Mutational analysis of a nanobody designed against a DUF1488 family protein

The nanobody covered a mostly helical surface of a DUF1488 family protein from Pigmentiphaga litoralis, where hydrophobic side chains lay among charged ones near the C-terminus. All structures and binding outcomes described here were computed, and none was measured experimentally.

Target sequence: MTFDVTARPDAEGVSFRMHFPDGPGDARVTALVLKEYFGASGSPDTLLEAYRANFRAIHAVAQQKALRGGQAGVTVETGDLKEWEIKGAAGVD

Starting nanobody: QVQLQESGGGLVQAGGSLRLSCAASGNTSSIRYIGWYRQAPGKEREFVAAIFSDGDIYYADSVKGRFTISRDNAKNTVYLQMNSLKPEDTAVYYCASQFQKYWGQGTQVTVSS

This is the structural model for those sequences.
């Protein structure tokens, strides 16, 4: 995947592009997800580093969320990570 | 590494109760999630209940109102209180953590009619 080079951090999270079943689209992961699940310390650079280290899991969660909502443009939030942990490997498969 | 061990299973009559335990050991400070799953013969494994380190709790619809999950952080143990048990609750119950990377060995629950 070359879309991880499109990632842009800010104080509230990381925005990025990824492949969805219907084609490429926009997505976002919140700072809270990156801090609580992926080890970020809070600054935009650390958020970006956590995203880049974990983008496969983040993309899997985003793809699952997009399938339920029927469109790209999803934001990955802590509730989505909890759902993914409950379901296990659903997002990576 | 995290190790999980279930206990508390057994044979019980319908309408009865059991309490399962999931004891965690190893690098327990890294655990953000403990979930209970069950698998009956010939069926796929299904989610039962989960508790997250922030206190959020989730239940499968089939057990909601009958089962209660709780945590004792001092003992690194998660409990599943199962009330009003039905024959369809018969299964091997497993606990799991970290995106289901770590699993216990399972404990059998058998509910007789």

Numbering ran sequentially along each chain, without an antibody scheme. In the starting model, binder residues Y33, Y37, F47, F52 and Y58 gathered around target I86, while binder D54 and D56 in CDR2 formed salt bridges with target K82. This design served as the first running best.

(1) The first mutant combined Y33→F, Y58→E and F99→A. Predicted binding was enhanced. In CDR1, F33 still lay against target E85 and I86 without the hydroxyl. In CDR2, E58 kept the contact with target I86 but not K82, and in CDR3, A99 gave up target L81, W84 and E85. These contacts did not explain the gain. All three mutations were carried forward.

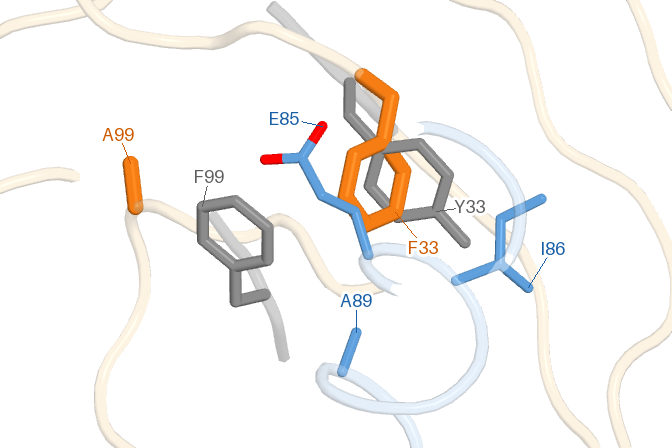
F99→A and Y33→F near target E85, I86 and A89, with old side chains gray, new ones orange and target residues blue. In every panel, a dashed line is a polar contact in that particular model; some don't hold up in repeat predictions, and the text doesn't count them.

(2) Predicted binding strength for the F33→G, F52→Q mutant was far lower than for the running best, and no reliable complex emerged. The two rings had covered target K82, E85 and I86 between them, so glycine and a polar amide probably left too little hydrophobic surface there.

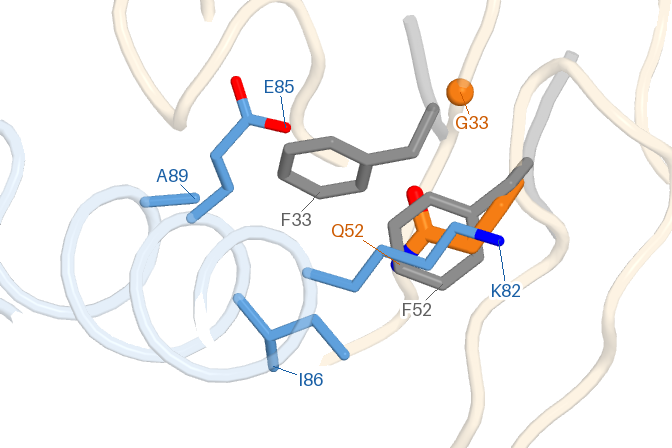
F52→Q and F33→G, overlaid on the earlier pose near target K82, E85 and I86.

(3) The prediction for F33→M, A50→V and F52→Q was much poorer binding, with no dependable placement. Methionine, though hydrophobic, lacked the flat face that F33 had presented to target E85 and I86. Valine added bulk where A50 in CDR2 had grazed target I86, but losing F52 could alone have accounted for the result.

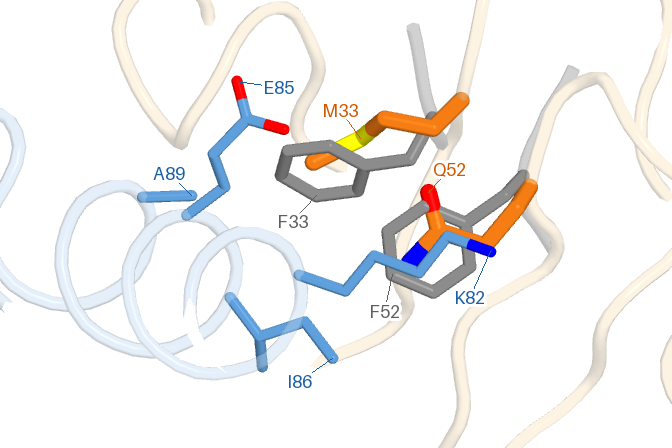
F33→M and F52→Q, overlaid on the earlier pose near target K82, E85 and I86.

(4) With R32→G and F33→H, the complex was expected to be far looser than the running best, and its geometry was uncertain. R32 in CDR1 had rested on target Y37 and formed a salt bridge with target E85. Glycine could do neither, and histidine was perhaps too polar beside target I86.

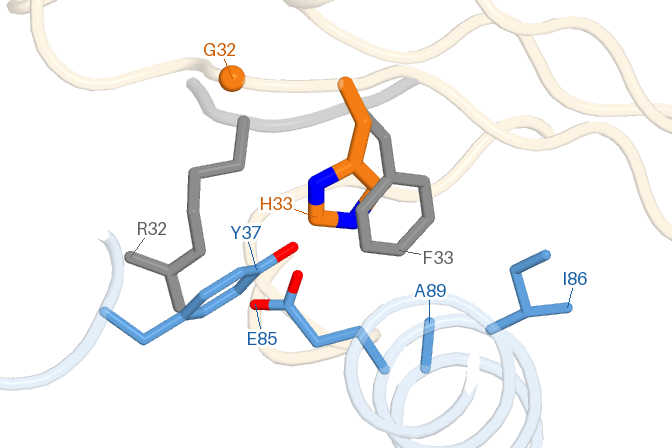
F33→H and R32→G, overlaid on the earlier pose near target Y37, E85 and I86.

(5) Carrying F52→D and K101→L, the binder was predicted to bind much less readily and could not be placed with confidence. K101 in CDR3 had made no lasting contact, so the likelier cause was the replacement of a ring against target K82 and I86 by a short carboxylate, which is costly to bury.

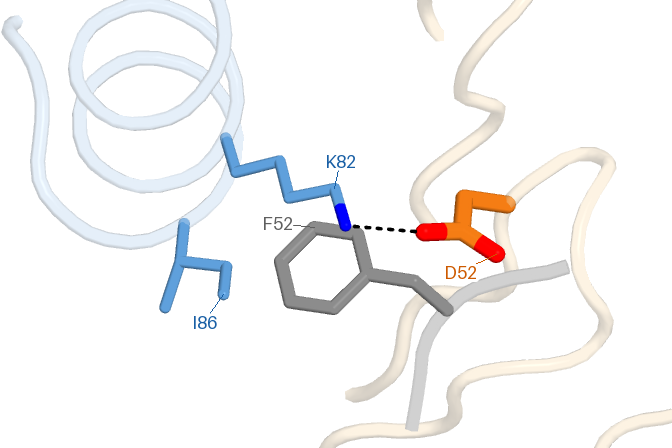
F52→D beside target K82 and I86.

(6) Next, F33→Y and D56→S were examined. Computed binding was essentially unaffected, and the running best stood. Y33 retained target E85 and I86, S56 replaced the salt bridge to target K82 with a hydrogen bond, and binder R32 gained contact with target W84. Both substitutions apparently preserved enough of the original chemistry.

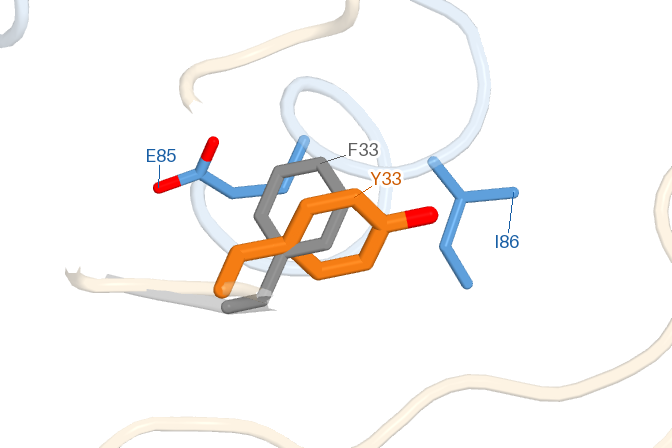
F33→Y beside target E85 and I86.

(7) Modelled binding for the R32→I, D56→R mutant was far weaker than for the running best, with no trustworthy pose. The mutations removed the partners of two salt bridges, to target E85 and K82 respectively. R56 may also have repelled that lysine.

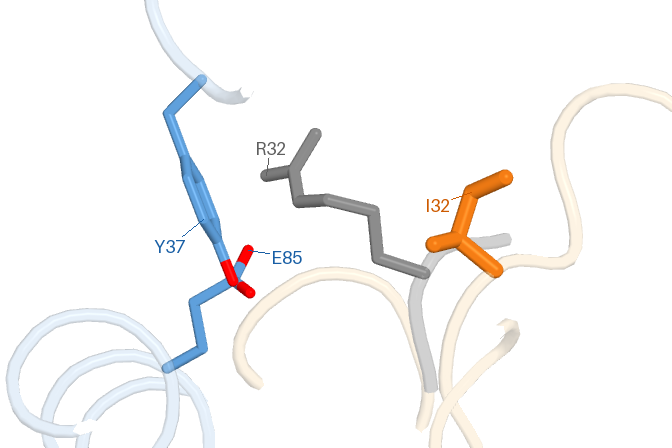
R32→I, overlaid on the earlier pose near target Y37 and E85.

(8) The computed result of F33→G, D56→F and A96→S was much poorer binding, and the complex was ill defined. A96 in CDR3 had lacked a stable contact. The loss more plausibly came from uncovering target E85 and I86 at position 33, removing the charge that faced target K82 at position 56, or both.

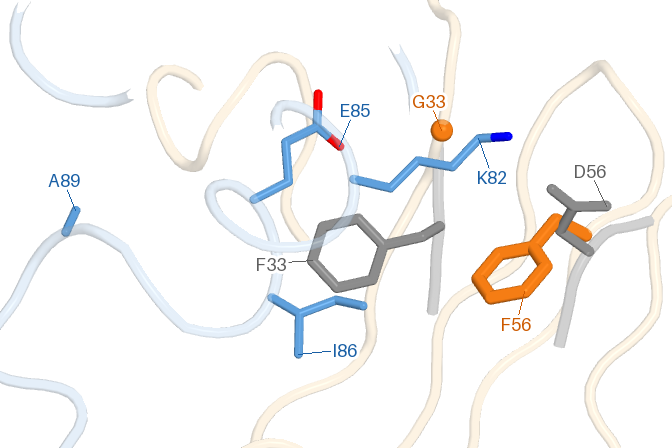
F33→G and D56→F near target K82, E85 and I86.

(9) With F52→M and Q98→T, binding was predicted to be looser than for the running best. The binder shifted, and T98 in CDR3 met target F38, whereas Q98 had brushed target E85. M52 held target K82 but lost I86, which also lost its contact with binder F33 and its backbone hydrogen bond to binder Y37. New hydrogen bonds to target E85 apparently did not compensate.

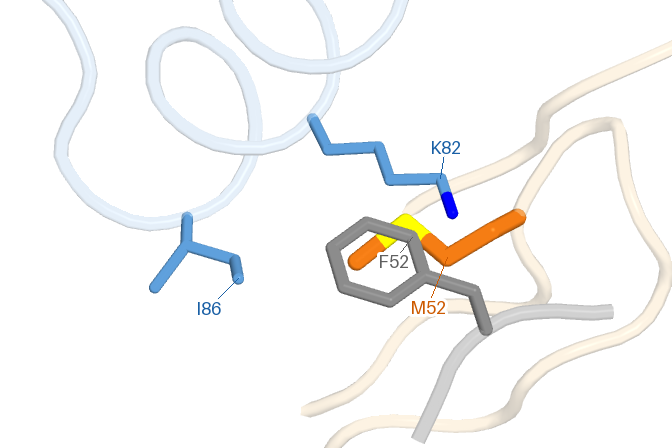
F52→M beside target K82 and I86.

(10) Carrying R32→N, F52→D and Q100→M, the binder was expected to bind far less readily, and no convincing arrangement was found. Q100 in CDR3 had made no persistent contact in the running best. This pointed to the loss of the positive charge facing target E85 and of the ring against target K82 and I86.

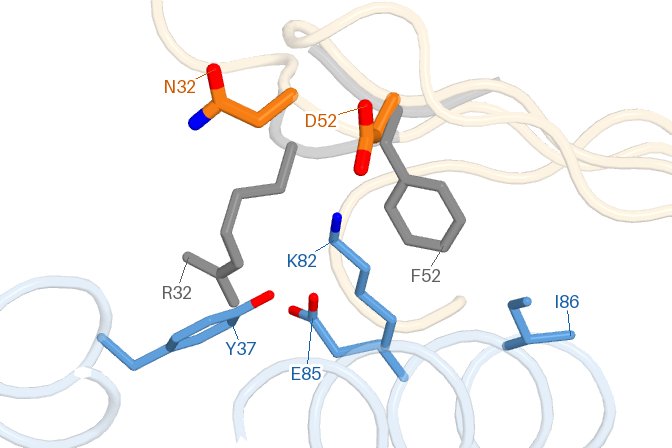
R32→N and F52→D, overlaid on the earlier pose near target Y37, K82, E85 and I86.

(11) Here S53→I and D54→N in CDR2 were examined. Predicted binding was enhanced. I53 leaned on target Y37, where serine had had no regular partner. N54 exchanged the salt bridge to target K82 for hydrogen bonds and packing with target E36 and Y37, while binder E58 took up a salt bridge to K82. A neutral amide probably approached the acidic E36 more easily than aspartate could. Both mutations were carried forward.

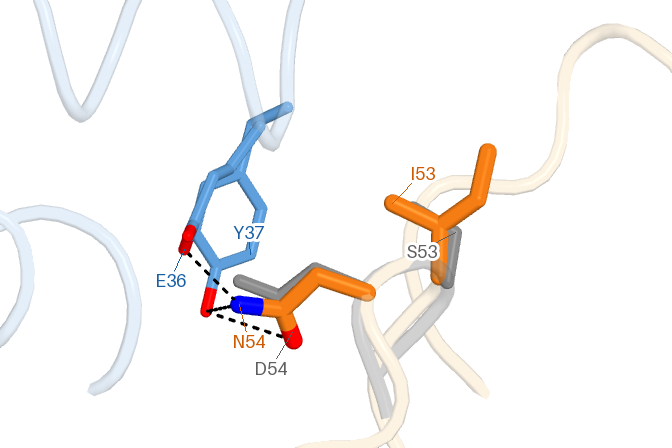
D54→N and S53→I beside target E36 and Y37.

(12) Computed binding strength for the I57→T, Q100→L mutant was higher than for the running best. Position 57 in CDR2 made no consistent contact before or after, and L100 only skimmed target V92. Binder N54 moved its hydrogen bond to the backbone of target E36, and binder D56 and Q98 gained packing against target K82 and W84 respectively, although other packing was lost. The cause remained unclear. Both mutations were retained.

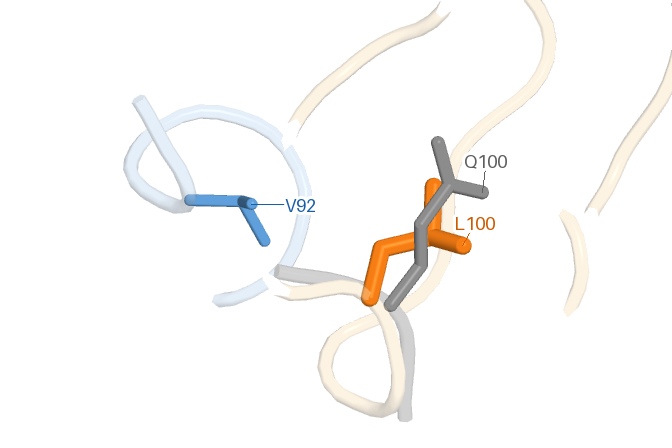
Q100→L beside target V92.

(13) The prediction for A50→S and A96→K was roughly unchanged binding, so neither was kept. S50, like alanine, only grazed target I86. K96 reached target A89 and hydrogen-bonded to its backbone, but binder framework residue W103 lost its own bond there, which suggested an even exchange.

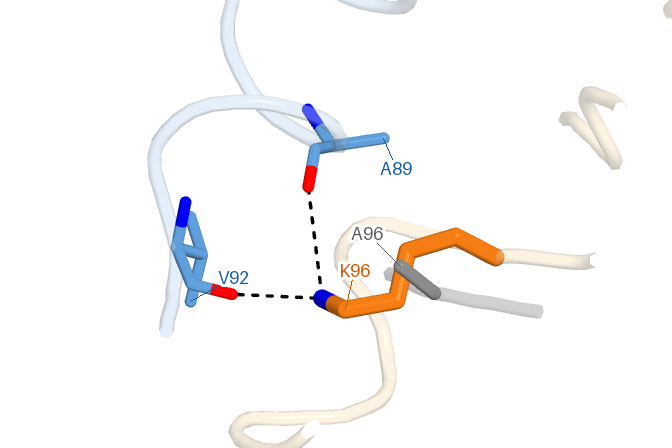
A96→K near target A89 and V92.

(14) With F33→Q and F52→L, the modelled complex was far looser than the running best and had no well-defined pose. F33 had spanned target E85, I86 and A89, and F52 had spanned target Y37, K82, E85 and I86. An amide and a smaller aliphatic group probably could not cover such broad patches.

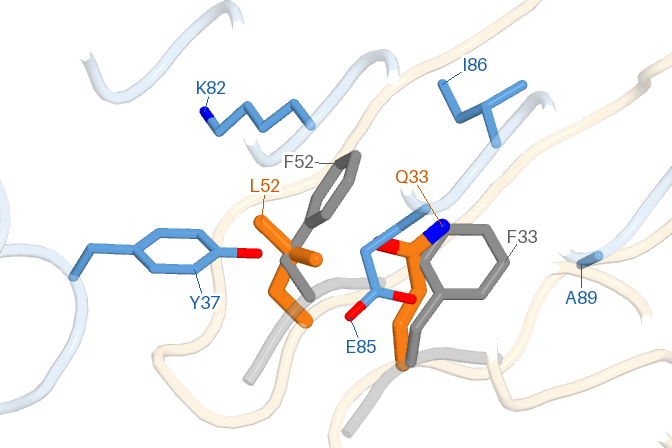
F33→Q and F52→L, overlaid on the earlier pose near target Y37, K82, E85, I86 and A89.

(15) Carrying A50→Q and F52→Y, the binder was predicted to bind much less readily, and its position was unresolved. Both mutations added size and polarity where the original residues had adjoined target I86. Crowding or unsatisfied polar groups were possible causes.

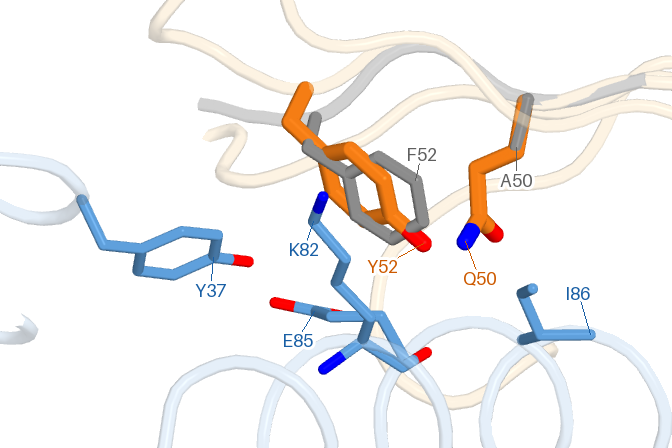
F52→Y and A50→Q, overlaid on the earlier pose near target Y37, K82, E85 and I86.

(16) The reversions F33→Y and N54→D were then examined. Predicted binding was greatly diminished. Y33 kept target E85 and I86 but lost A89. D54 left target E36 and Y37 to pair with K82 again, and binder F52 also lost target Y37. Since Y33 had been tolerated in mutant 6, the aspartate seemed the likelier cause, although the surrounding sequence now differed.

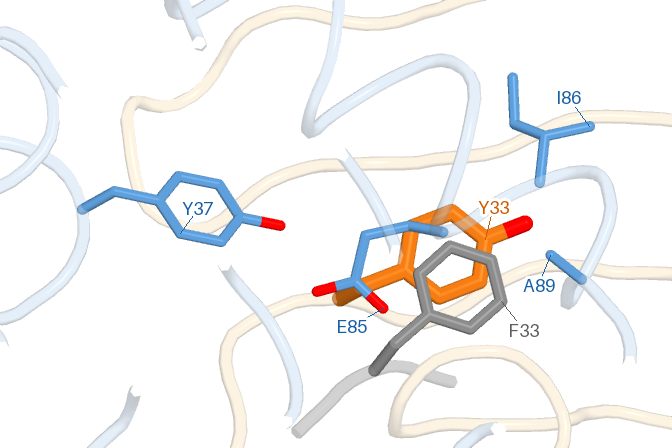
F33→Y near target Y37, E85, I86 and A89.

(17) Expected binding strength for the F52→Y, N54→I mutant was far lower than for the running best. In a shifted pose, Y52 hydrogen-bonded to the backbone of target K82 but lost target Y37. I54 touched target E36 and Y37 without the amide's hydrogen bond, and binder F33 and Y37 both lost target A89. The new contacts seemingly came at the expense of the wider fit.

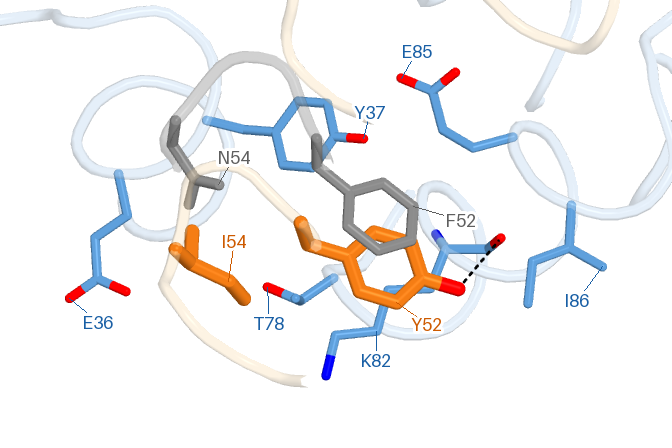
F52→Y and N54→I near target E36, Y37, K82, E85 and I86.

Mutant 12 was the best design overall, with a confidently modelled interface and far better predicted binding than the start. It carried Y33→F, S53→I, D54→N, I57→T, Y58→E, F99→A and Q100→L.

Final nanobody: QVQLQESGGGLVQAGGSLRLSCAASGNTSSIRFIGWYRQAPGKEREFVAAIFINGDTEYADSVKGRFTISRDNAKNTVYLQMNSLKPEDTAVYYCASQALKYWGQGTQVTVSS

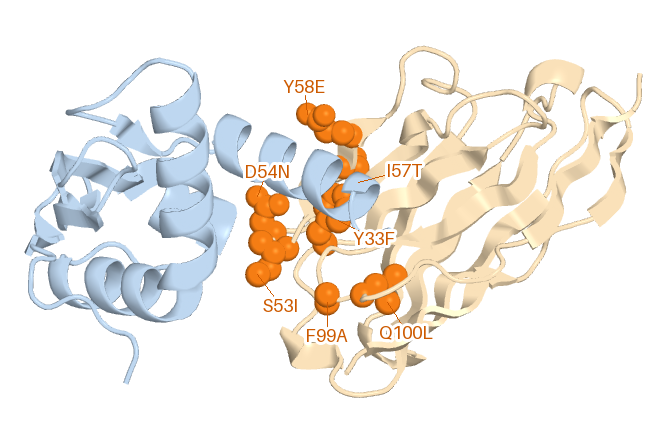
The final complex, with the target pale blue, the binder pale orange and side chains that differ from the start as orange spheres.

Taken together, the predictions favored an aromatic enclosure of target I86 by binder F33, F47 and F52. Beside it, they favored hydrophobic I53 paired with neutral, hydrogen-bonding N54 at the patch formed by target E36 and Y37, and an acidic or small polar residue at position 56 facing target K82. Binder Q98 supplied a hydrogen bond to target E85. In the framework, Y37 and W103 bonded to the target backbone, and R45 paired with target D93.

The predictions disfavored every mutant that replaced F52, even with tyrosine, or that put anything but phenylalanine or tyrosine at position 33. The same held for arginine or phenylalanine at position 56 and for replacement of binder N54 or of R32, which finally hydrogen-bonded to the target's own N54. Because every mutant combined several mutations, these preferences remained inferences about the individual positions.